A phenylalanine sits on a loop near the end of the target chain, beside a run of helices rich in oily side chains. This site belongs to exportin-4, a nuclear transport receptor, and facing it is a 73-residue minibinder.

Target sequence: MMKFCTVAYRTVKQALGLPTARSAGASSCRVKGCCPGPSLTHACAVFRLQAPPSMVNSEQRQHAEHIFLSFRKSKSPFAVCKHILETSKVDYVLFQAATAIMEAVVREWILLEKGSVESLRTFLLTYVLQRPNLQKYVREQILLAVAVIVKRGSLDKSIDCKSIFHEVSQLISSGSPTVQTLACSILTALLSEFSSSSKTSNIGLSMEFHGNCKRVFQEEDLRQIFMLTVEVLQEFSRRETLSAQMSSVFQRYLALANQVLSWNFLPPNYIL

Starting binder: EKFKFNPNPKYQVIKLEVPVGKKLTLLVTIRIPTPEDLTEEIMQEHVDKLQEFLKWIEKELGGVKIKVIYEYE

Predicted starting complex, target first:
Amino acid sequence: MMKFCTVAYRTVKQALGLPTARSAGASSCRVKGCCPGPSLTHACAVFRLQAPPSMVNSEQRQHAEHIFLSFRKSKSPFAVCKHILETSKVDYVLFQAATAIMEAVVREWILLEKGSVESLRTFLLTYVLQRPNLQKYVREQILLAVAVIVKRGSLDKSIDCKSIFHEVSQLISSGSPTVQTLACSILTALLSEFSSSSKTSNIGLSMEFHGNCKRVFQEEDLRQIFMLTVEVLQEFSRRETLSAQMSSVFQRYLALANQVLSWNFLPPNYIL
Amino acid sequence: EKFKFNPNPKYQVIKLEVPVGKKLTLLVTIRIPTPEDLTEEIMQEHVDKLQEFLKWIEKELGGVKIKVIYEYE
């Protein structure tokens, strides 16, 4: 296991050393509109299925795992999962709903209408954008679901897969450091999904499909991601000072640039 | 038509210098395991695609530097 970025040039080293003291007074986490869950009993039922092992005995845990696995195999769980995402306050339940959406999209792709796919992608992105205080593993799972949807539709010319890059560009140019961090996370999820052939193969996608998606992605979209990344790096490098929060964003985009530049161009059959 | 090293290398190490602004140059080191069944044709296709990407970067940003090292460890 190797570190992906060793050291940027002297200027980046100096930027990493910029003062962090300016971040001390910037944090404010206020959540409004968190009341009432008319589906609280449904969320509690799903939560009990996913309760930590320390809260239940072995038989209860095995039973809950069986019921949850059955839920994840249910047909067209999209409406139920959206309801769970909108009403539950339990991070693990949100994670499982995102996972169920992702698995169902791949499993049921042929049955989904184009408009439903685009609406689902928009729902998931809007959900994450409106909730900056999501736990990292929940946010990343939702963004993985977005990346899987984009990848699954990337070979279908009737689906506008390029719109995601326009949306990211708008987030970067008009966004706060928090929104620019989200934009970076979206691009990271796309790179990871399109470079990988094994993560979704268990749910019905062939190695040939993954290879075709990767090949198309590396010919055009990889360049688009790099230029978006460079735009952020250039903007931040021109500033005389960076707050601690801005410096953190800068470091994330340096890591993103490293991820792009580390792309493996070997033919798909050599990706293990 | 296997790759013509003797013995075959274990890793391809690529070192890049990519200028992204007047005062910012990215330094990237990539360590890629070489496949044991690598043919000359497959390796050439990989190199061609990598070089196309780097040439495109050079046109957009200028001054890209690349060094390729093979490790036999």

That phenylalanine is Phe265. The binder's helix lies against it and Phe226, while its strands cover Leu261 and reach Val230 and Gln234. Residues numbered above 200 are always the target's. Every structure and outcome here comes from computer prediction, with nothing measured.

## Round 1: Val28

Is the V28I variant a poorer binder than the starting design? No, it is predicted to be equivalent. On the binder's second strand, isoleucine keeps valine's contact with Leu261 and reaches Asn258, but binder Ile30 leaves Ser262. The changes may cancel, and valine stays.

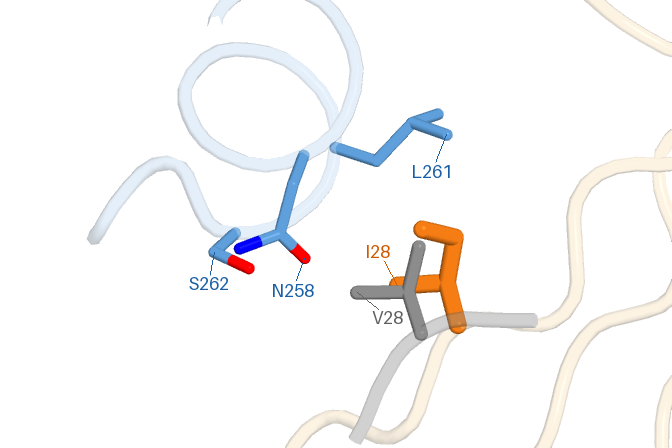
V28I near Asn258, Leu261 and Ser262, with the old side chain gray, the new one orange and target residues blue. Only one of the repeated predictions is pictured each time, with dashes for its possible hydrogen bonds; a bond that most other predictions lack is treated as absent in the text.

## Round 2: Leu38

Does L38P make this binder stickier? No, it is modelled as less sticky. Neither residue steadily touches the target from this binder loop, yet the pose shifts and binder Val20 loses Val230 and its backbone hydrogen bond to Gln234. Proline's rigid ring may reshape the loop.

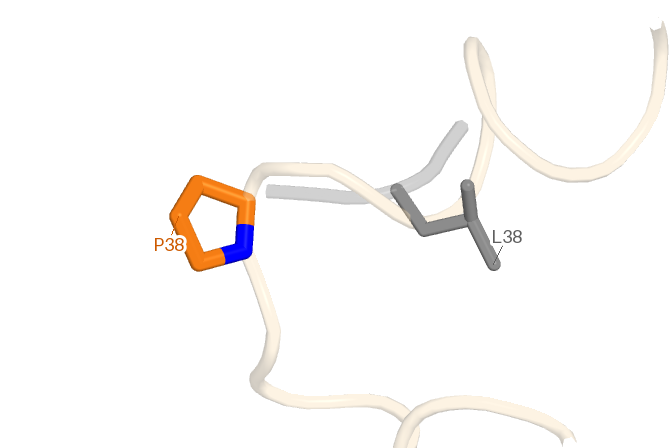
L38P, with the old binder laid onto the new pose and no target residue close enough to draw.

## Round 3: Lys49

Does K49Y hurt or help? It hurts predicted binding badly. Lysine on the binder's helix rests against Phe265, whereas tyrosine finds no lasting partner and the binder docks differently. Perhaps the ring is too bulky here.

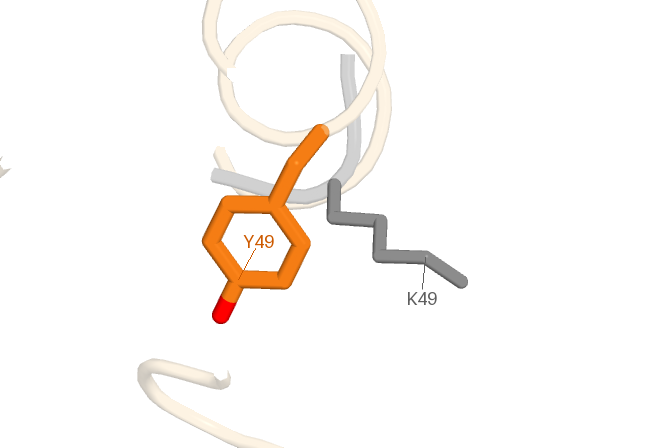
L­ysine-to-tyrosine replacement K49Y, with the old binder laid onto the new pose and no target residue within drawing range.

## Round 4: Glu52

What becomes of binding with E52F? It is severely impaired in the model. The helix glutamate only grazes Arg223, and phenylalanine holds no contact in a changed pose. A negative charge may suit the arginine's neighbourhood, though so faint a contact explains little.

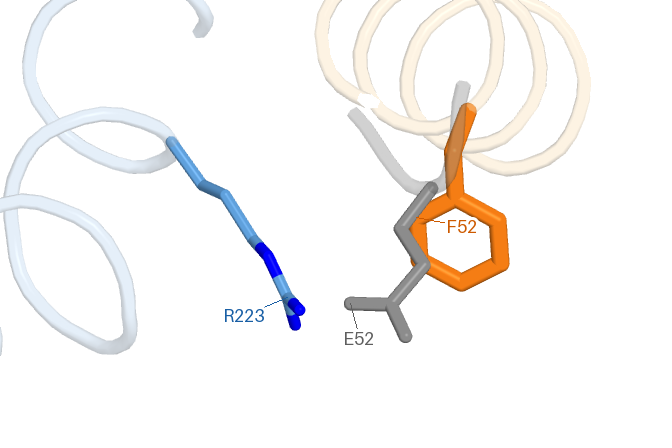
E52F, shown with the target's Arg223.

## Round 5: Asp37

Is binding impaired by D37E? Yes, heavily, by prediction. The loop aspartate brushes Tyr270, but glutamate, with the same charge and an extra carbon, makes no stable contact. The pose slips and binder Val20 again loses its partners, suggesting that length matters in this loop.

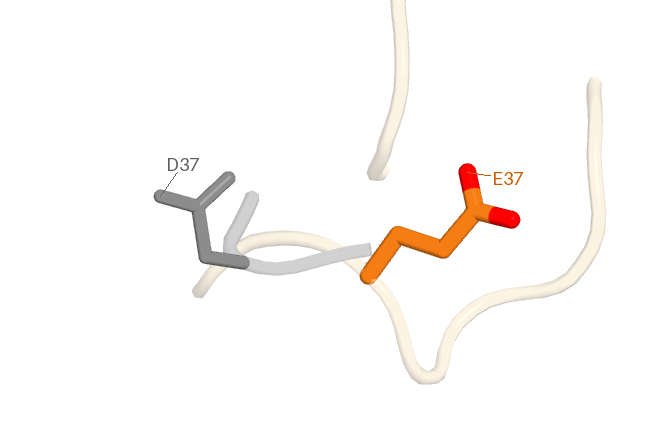
D37E, with the old binder laid onto the new pose and no target residue near enough to show.

## Round 6: Leu16

Would you call L16Y a gain or a loss? Seemingly a large loss, as computed. Leucine on the binder's first strand lies against Leu261, while the larger tyrosine meets Leu254 instead. The binder shifts, pulling its Val18 off Leu261 and breaking the bond to Gln234.

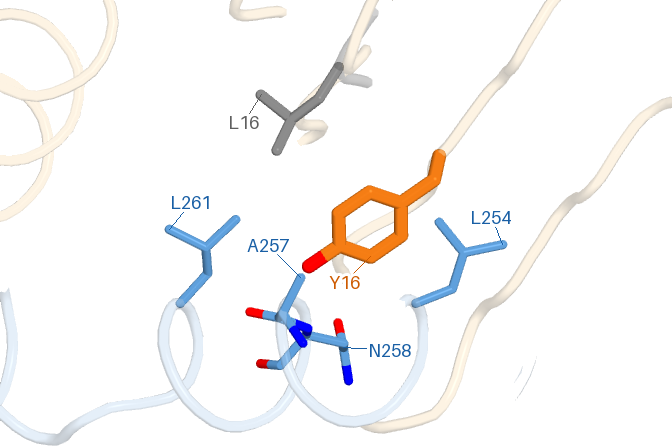
L16Y among Leu254, Ala257, Asn258 and Leu261, with the old binder laid onto the new pose.

## Round 7: Leu16 again

Is the L16V variant a poorer binder? Yes, far poorer in the prediction. Valine touches Asn258 in place of Leu261, in a different pose. Since smaller and larger side chains both fare badly, leucine's particular shape probably matters.

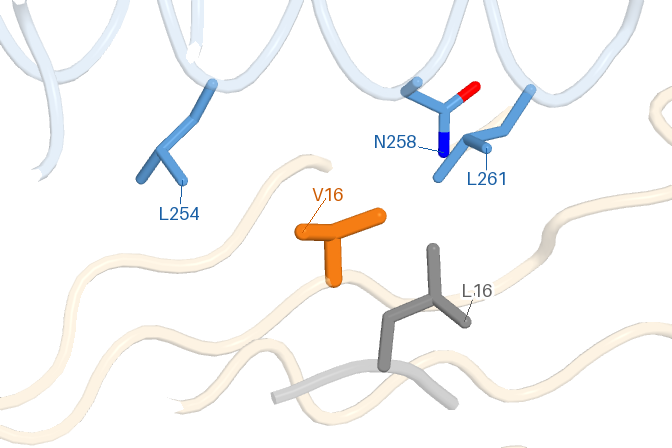
L16V with Leu254, Asn258 and Leu261, the old binder laid onto the new pose.

## Round 8: Glu60

Does E60D make the binder stickier? No, it is expected to be less sticky. Glutamate on the helix skims Met227, while the shorter aspartate forms a salt bridge with Arg223 in another pose. That pairing apparently cannot make up for the original arrangement. The starting design remains the best so far.

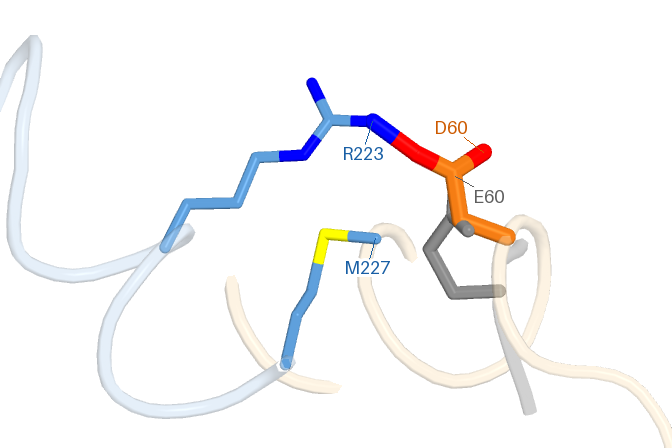
E60D, shown with Arg223 and Met227.

## Round 9: Leu27

Does L27Q hurt or help? It helps predicted binding greatly, and this variant becomes the best design so far. Neither leucine nor glutamine at this second-strand position has a steady target contact. Elsewhere, binder Val28 gains Asn258 and Asp37 hydrogen-bonds to Tyr270, while Trp56 and Leu61 leave Phe226, and Leu61 also leaves Val230. A polar residue may favor a better-seated strand, but the contacts do not settle why.

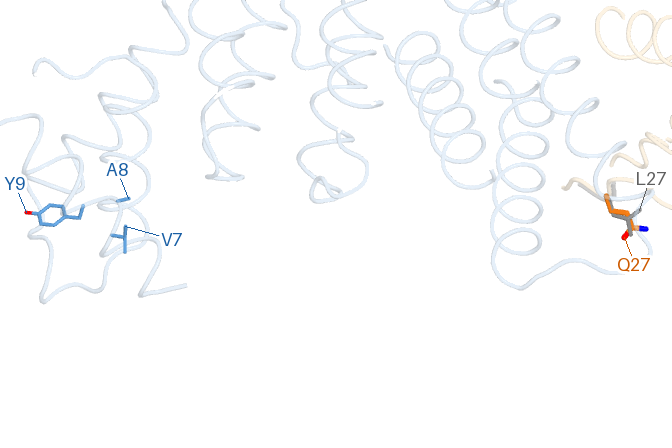
L27Q, shown with the target's Val7, Ala8 and Tyr9.

## Round 10: Leu16 with Gln27 in place

How does binding fare with L16A? It is sharply impaired in the model. Leucine now only grazes Leu261, yet with alanine the position moves to Leu254 and binder Val18 and Val20 lose their hold. Leucine may be a spacer that keeps the strand aligned.

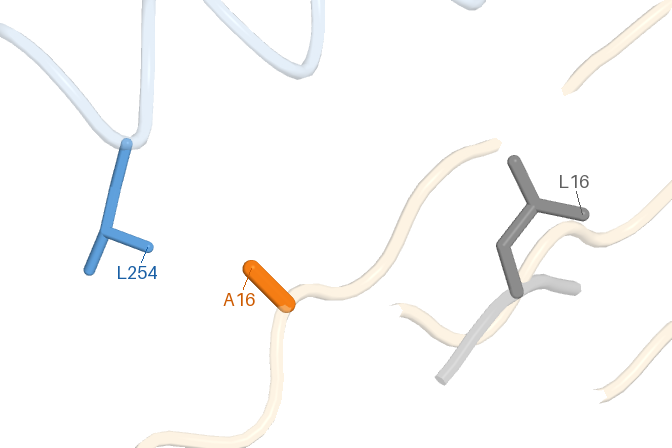
L16A near Leu254, with the old binder laid onto the new pose.

## Round 11: Phe53

Is binding impaired by F53I? Yes, the predicted drop is large. From the binder's helix, phenylalanine nestles among Leu222, Arg223, Val260 and Phe265. Isoleucine keeps the others but misses Val260, so this hollow seems to need the ring's reach and breadth.

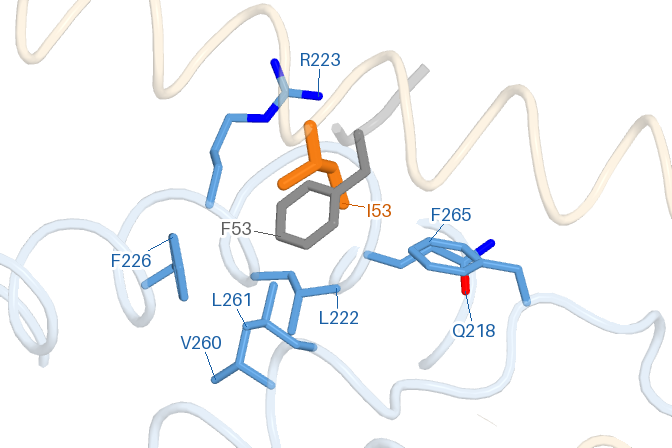
F53I among Leu222, Arg223, Phe226, Val260 and Phe265.

## Round 12: Leu26

Is L26I a gain or a loss, in your view? The computation suggests a loss. Both isomers touch Leu261 from the second strand, but isoleucine trades Leu233 for Leu254. Branching closer to the backbone probably fits this oily surface less well.

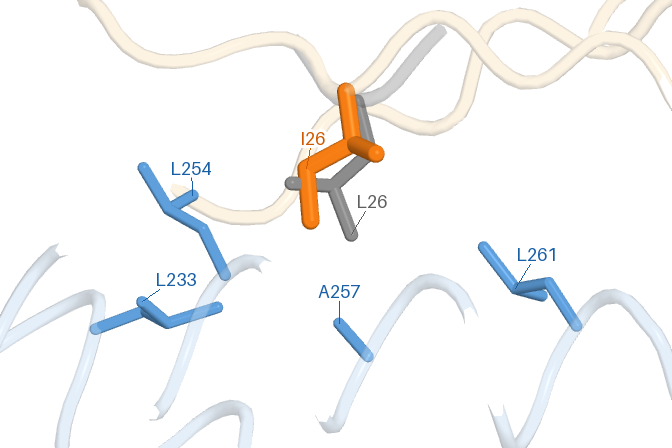
L26I with Leu233, Leu254, Ala257 and Leu261.

## Round 13: Lys49 again

Is the K49N variant a poorer binder than the best design so far? No, it is modelled as equivalent. Asparagine still rests on Phe265 and adds a hydrogen bond to its backbone, without evident benefit. Positive charge thus seems dispensable, and tyrosine's trouble may well have been bulk. Lysine stays.

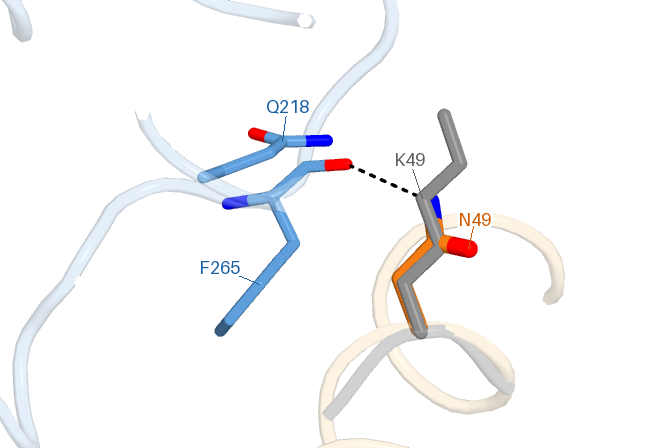
K49N, shown with Gln218 and Phe265.

## Round 14: His46

Does H46Y make the binder stickier? Yes, it is predicted to be stickier, and it joins L27Q in the best design so far. Both rings on the helix lie against Asn264, Phe265 and Leu266. Histidine hydrogen-bonds to the backbone of Phe265, whereas tyrosine bonds to that of Trp263. Its longer reach plausibly secures the target loop better.

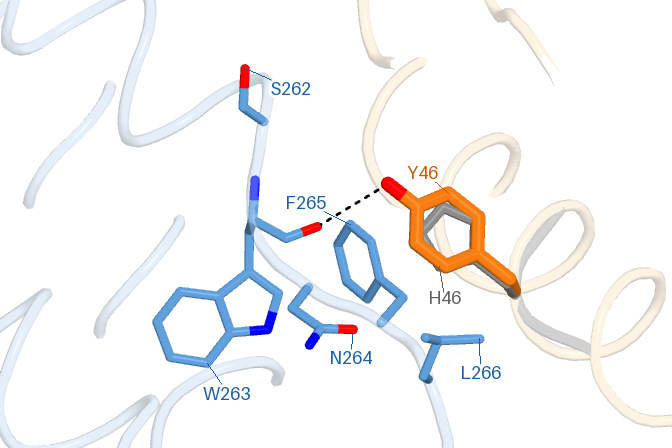
H46Y beside the target stretch from Ser262 to Leu266.

## Round 15: Glu60 again

Does E60F hurt or help? Neither, in the prediction. Glutamate by now lies against Met227, and phenylalanine extends that contact to Phe226 and Val230. Covering more oily surface brings no clear return at this end of the helix, so glutamate is kept.

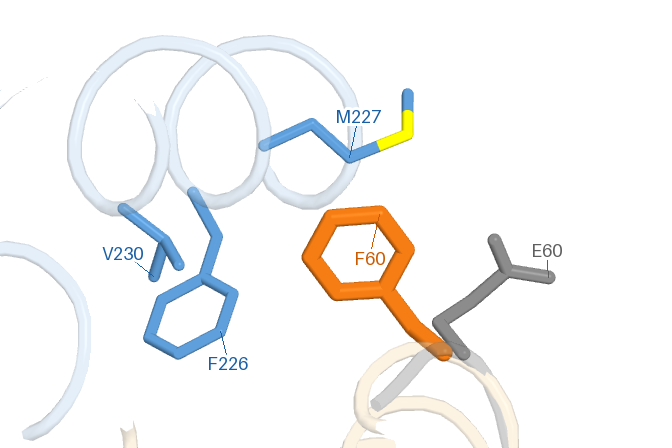
E60F with Phe226, Met227 and Val230.

## Round 16: Leu54

What happens to binding with L54F? It is strongly impaired, as computed. Both residues only skim Leu261 from the helix, but binder Tyr46 loses its hydrogen bond to Trp263. The larger ring may disturb the binder's own packing and displace the helix.

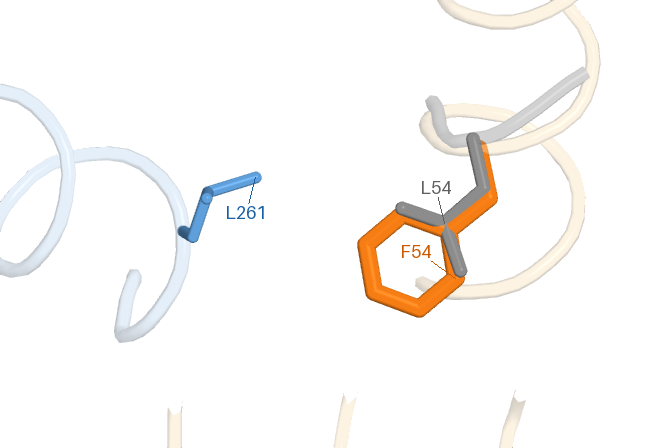
L54F, shown with Leu261.

## Round 17: Tyr46

Is binding impaired by Y46E? Yes, it is predicted to fall steeply. Glutamate touches Phe265, Leu266 and Pro267 but loses Asn264 and the bond to Trp263. It has no ring and, when charged, cannot donate a hydrogen bond, which may be why histidine and tyrosine both suit this loop better.

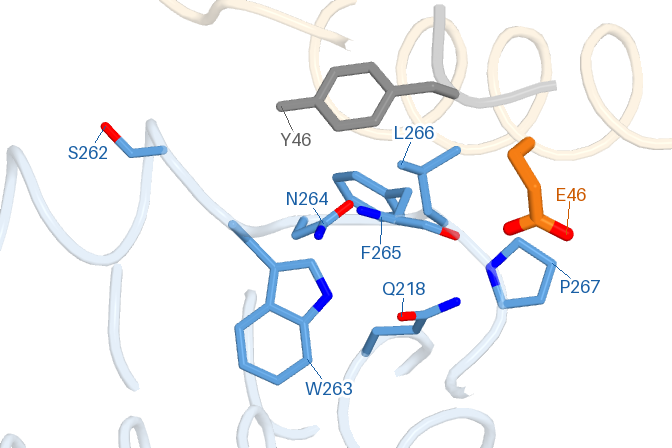
Y46E beside Gln218 and the target stretch from Ser262 to Pro267.

## What the target wants

The best design overall is L27Q+H46Y, predicted to bind far better than the start, with a confidently modelled interface.

Final binder: EKFKFNPNPKYQVIKLEVPVGKKLTLQVTIRIPTPEDLTEEIMQEYVDKLQEFLKWIEKELGGVKIKVIYEYE

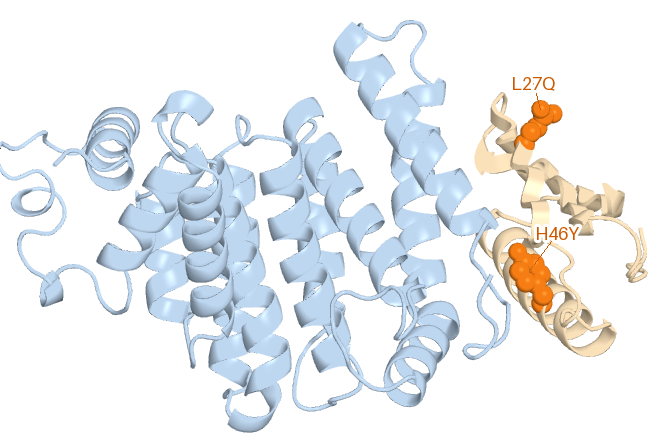
The final complex, with the target pale blue, the binder pale orange and the side chains that differ from the start as orange spheres.

On the binder's helix, the predictions favor aromatic rings around Phe265: Phe53 reaching to Val260, and Tyr46 bonding to the backbone of Trp263. On the strands they favor leucine at 16 and 26, with Val18 on Leu261 and Val20 against Val230 and bonded to Gln234. They also prefer polar glutamine at 27, although it has no steady target contact, and short Asp37 beside Tyr270.

Position 28 tolerates isoleucine, 49 asparagine and 60 phenylalanine, without predicted gain. The models disfavor added rings at 49, 52 and 54, proline at 38, glutamate at 37 or 46, aspartate at 60, and isoleucine at 26 or 53. Above all, they favor keeping the pose, since every replacement that moves the binder lowers its predicted binding.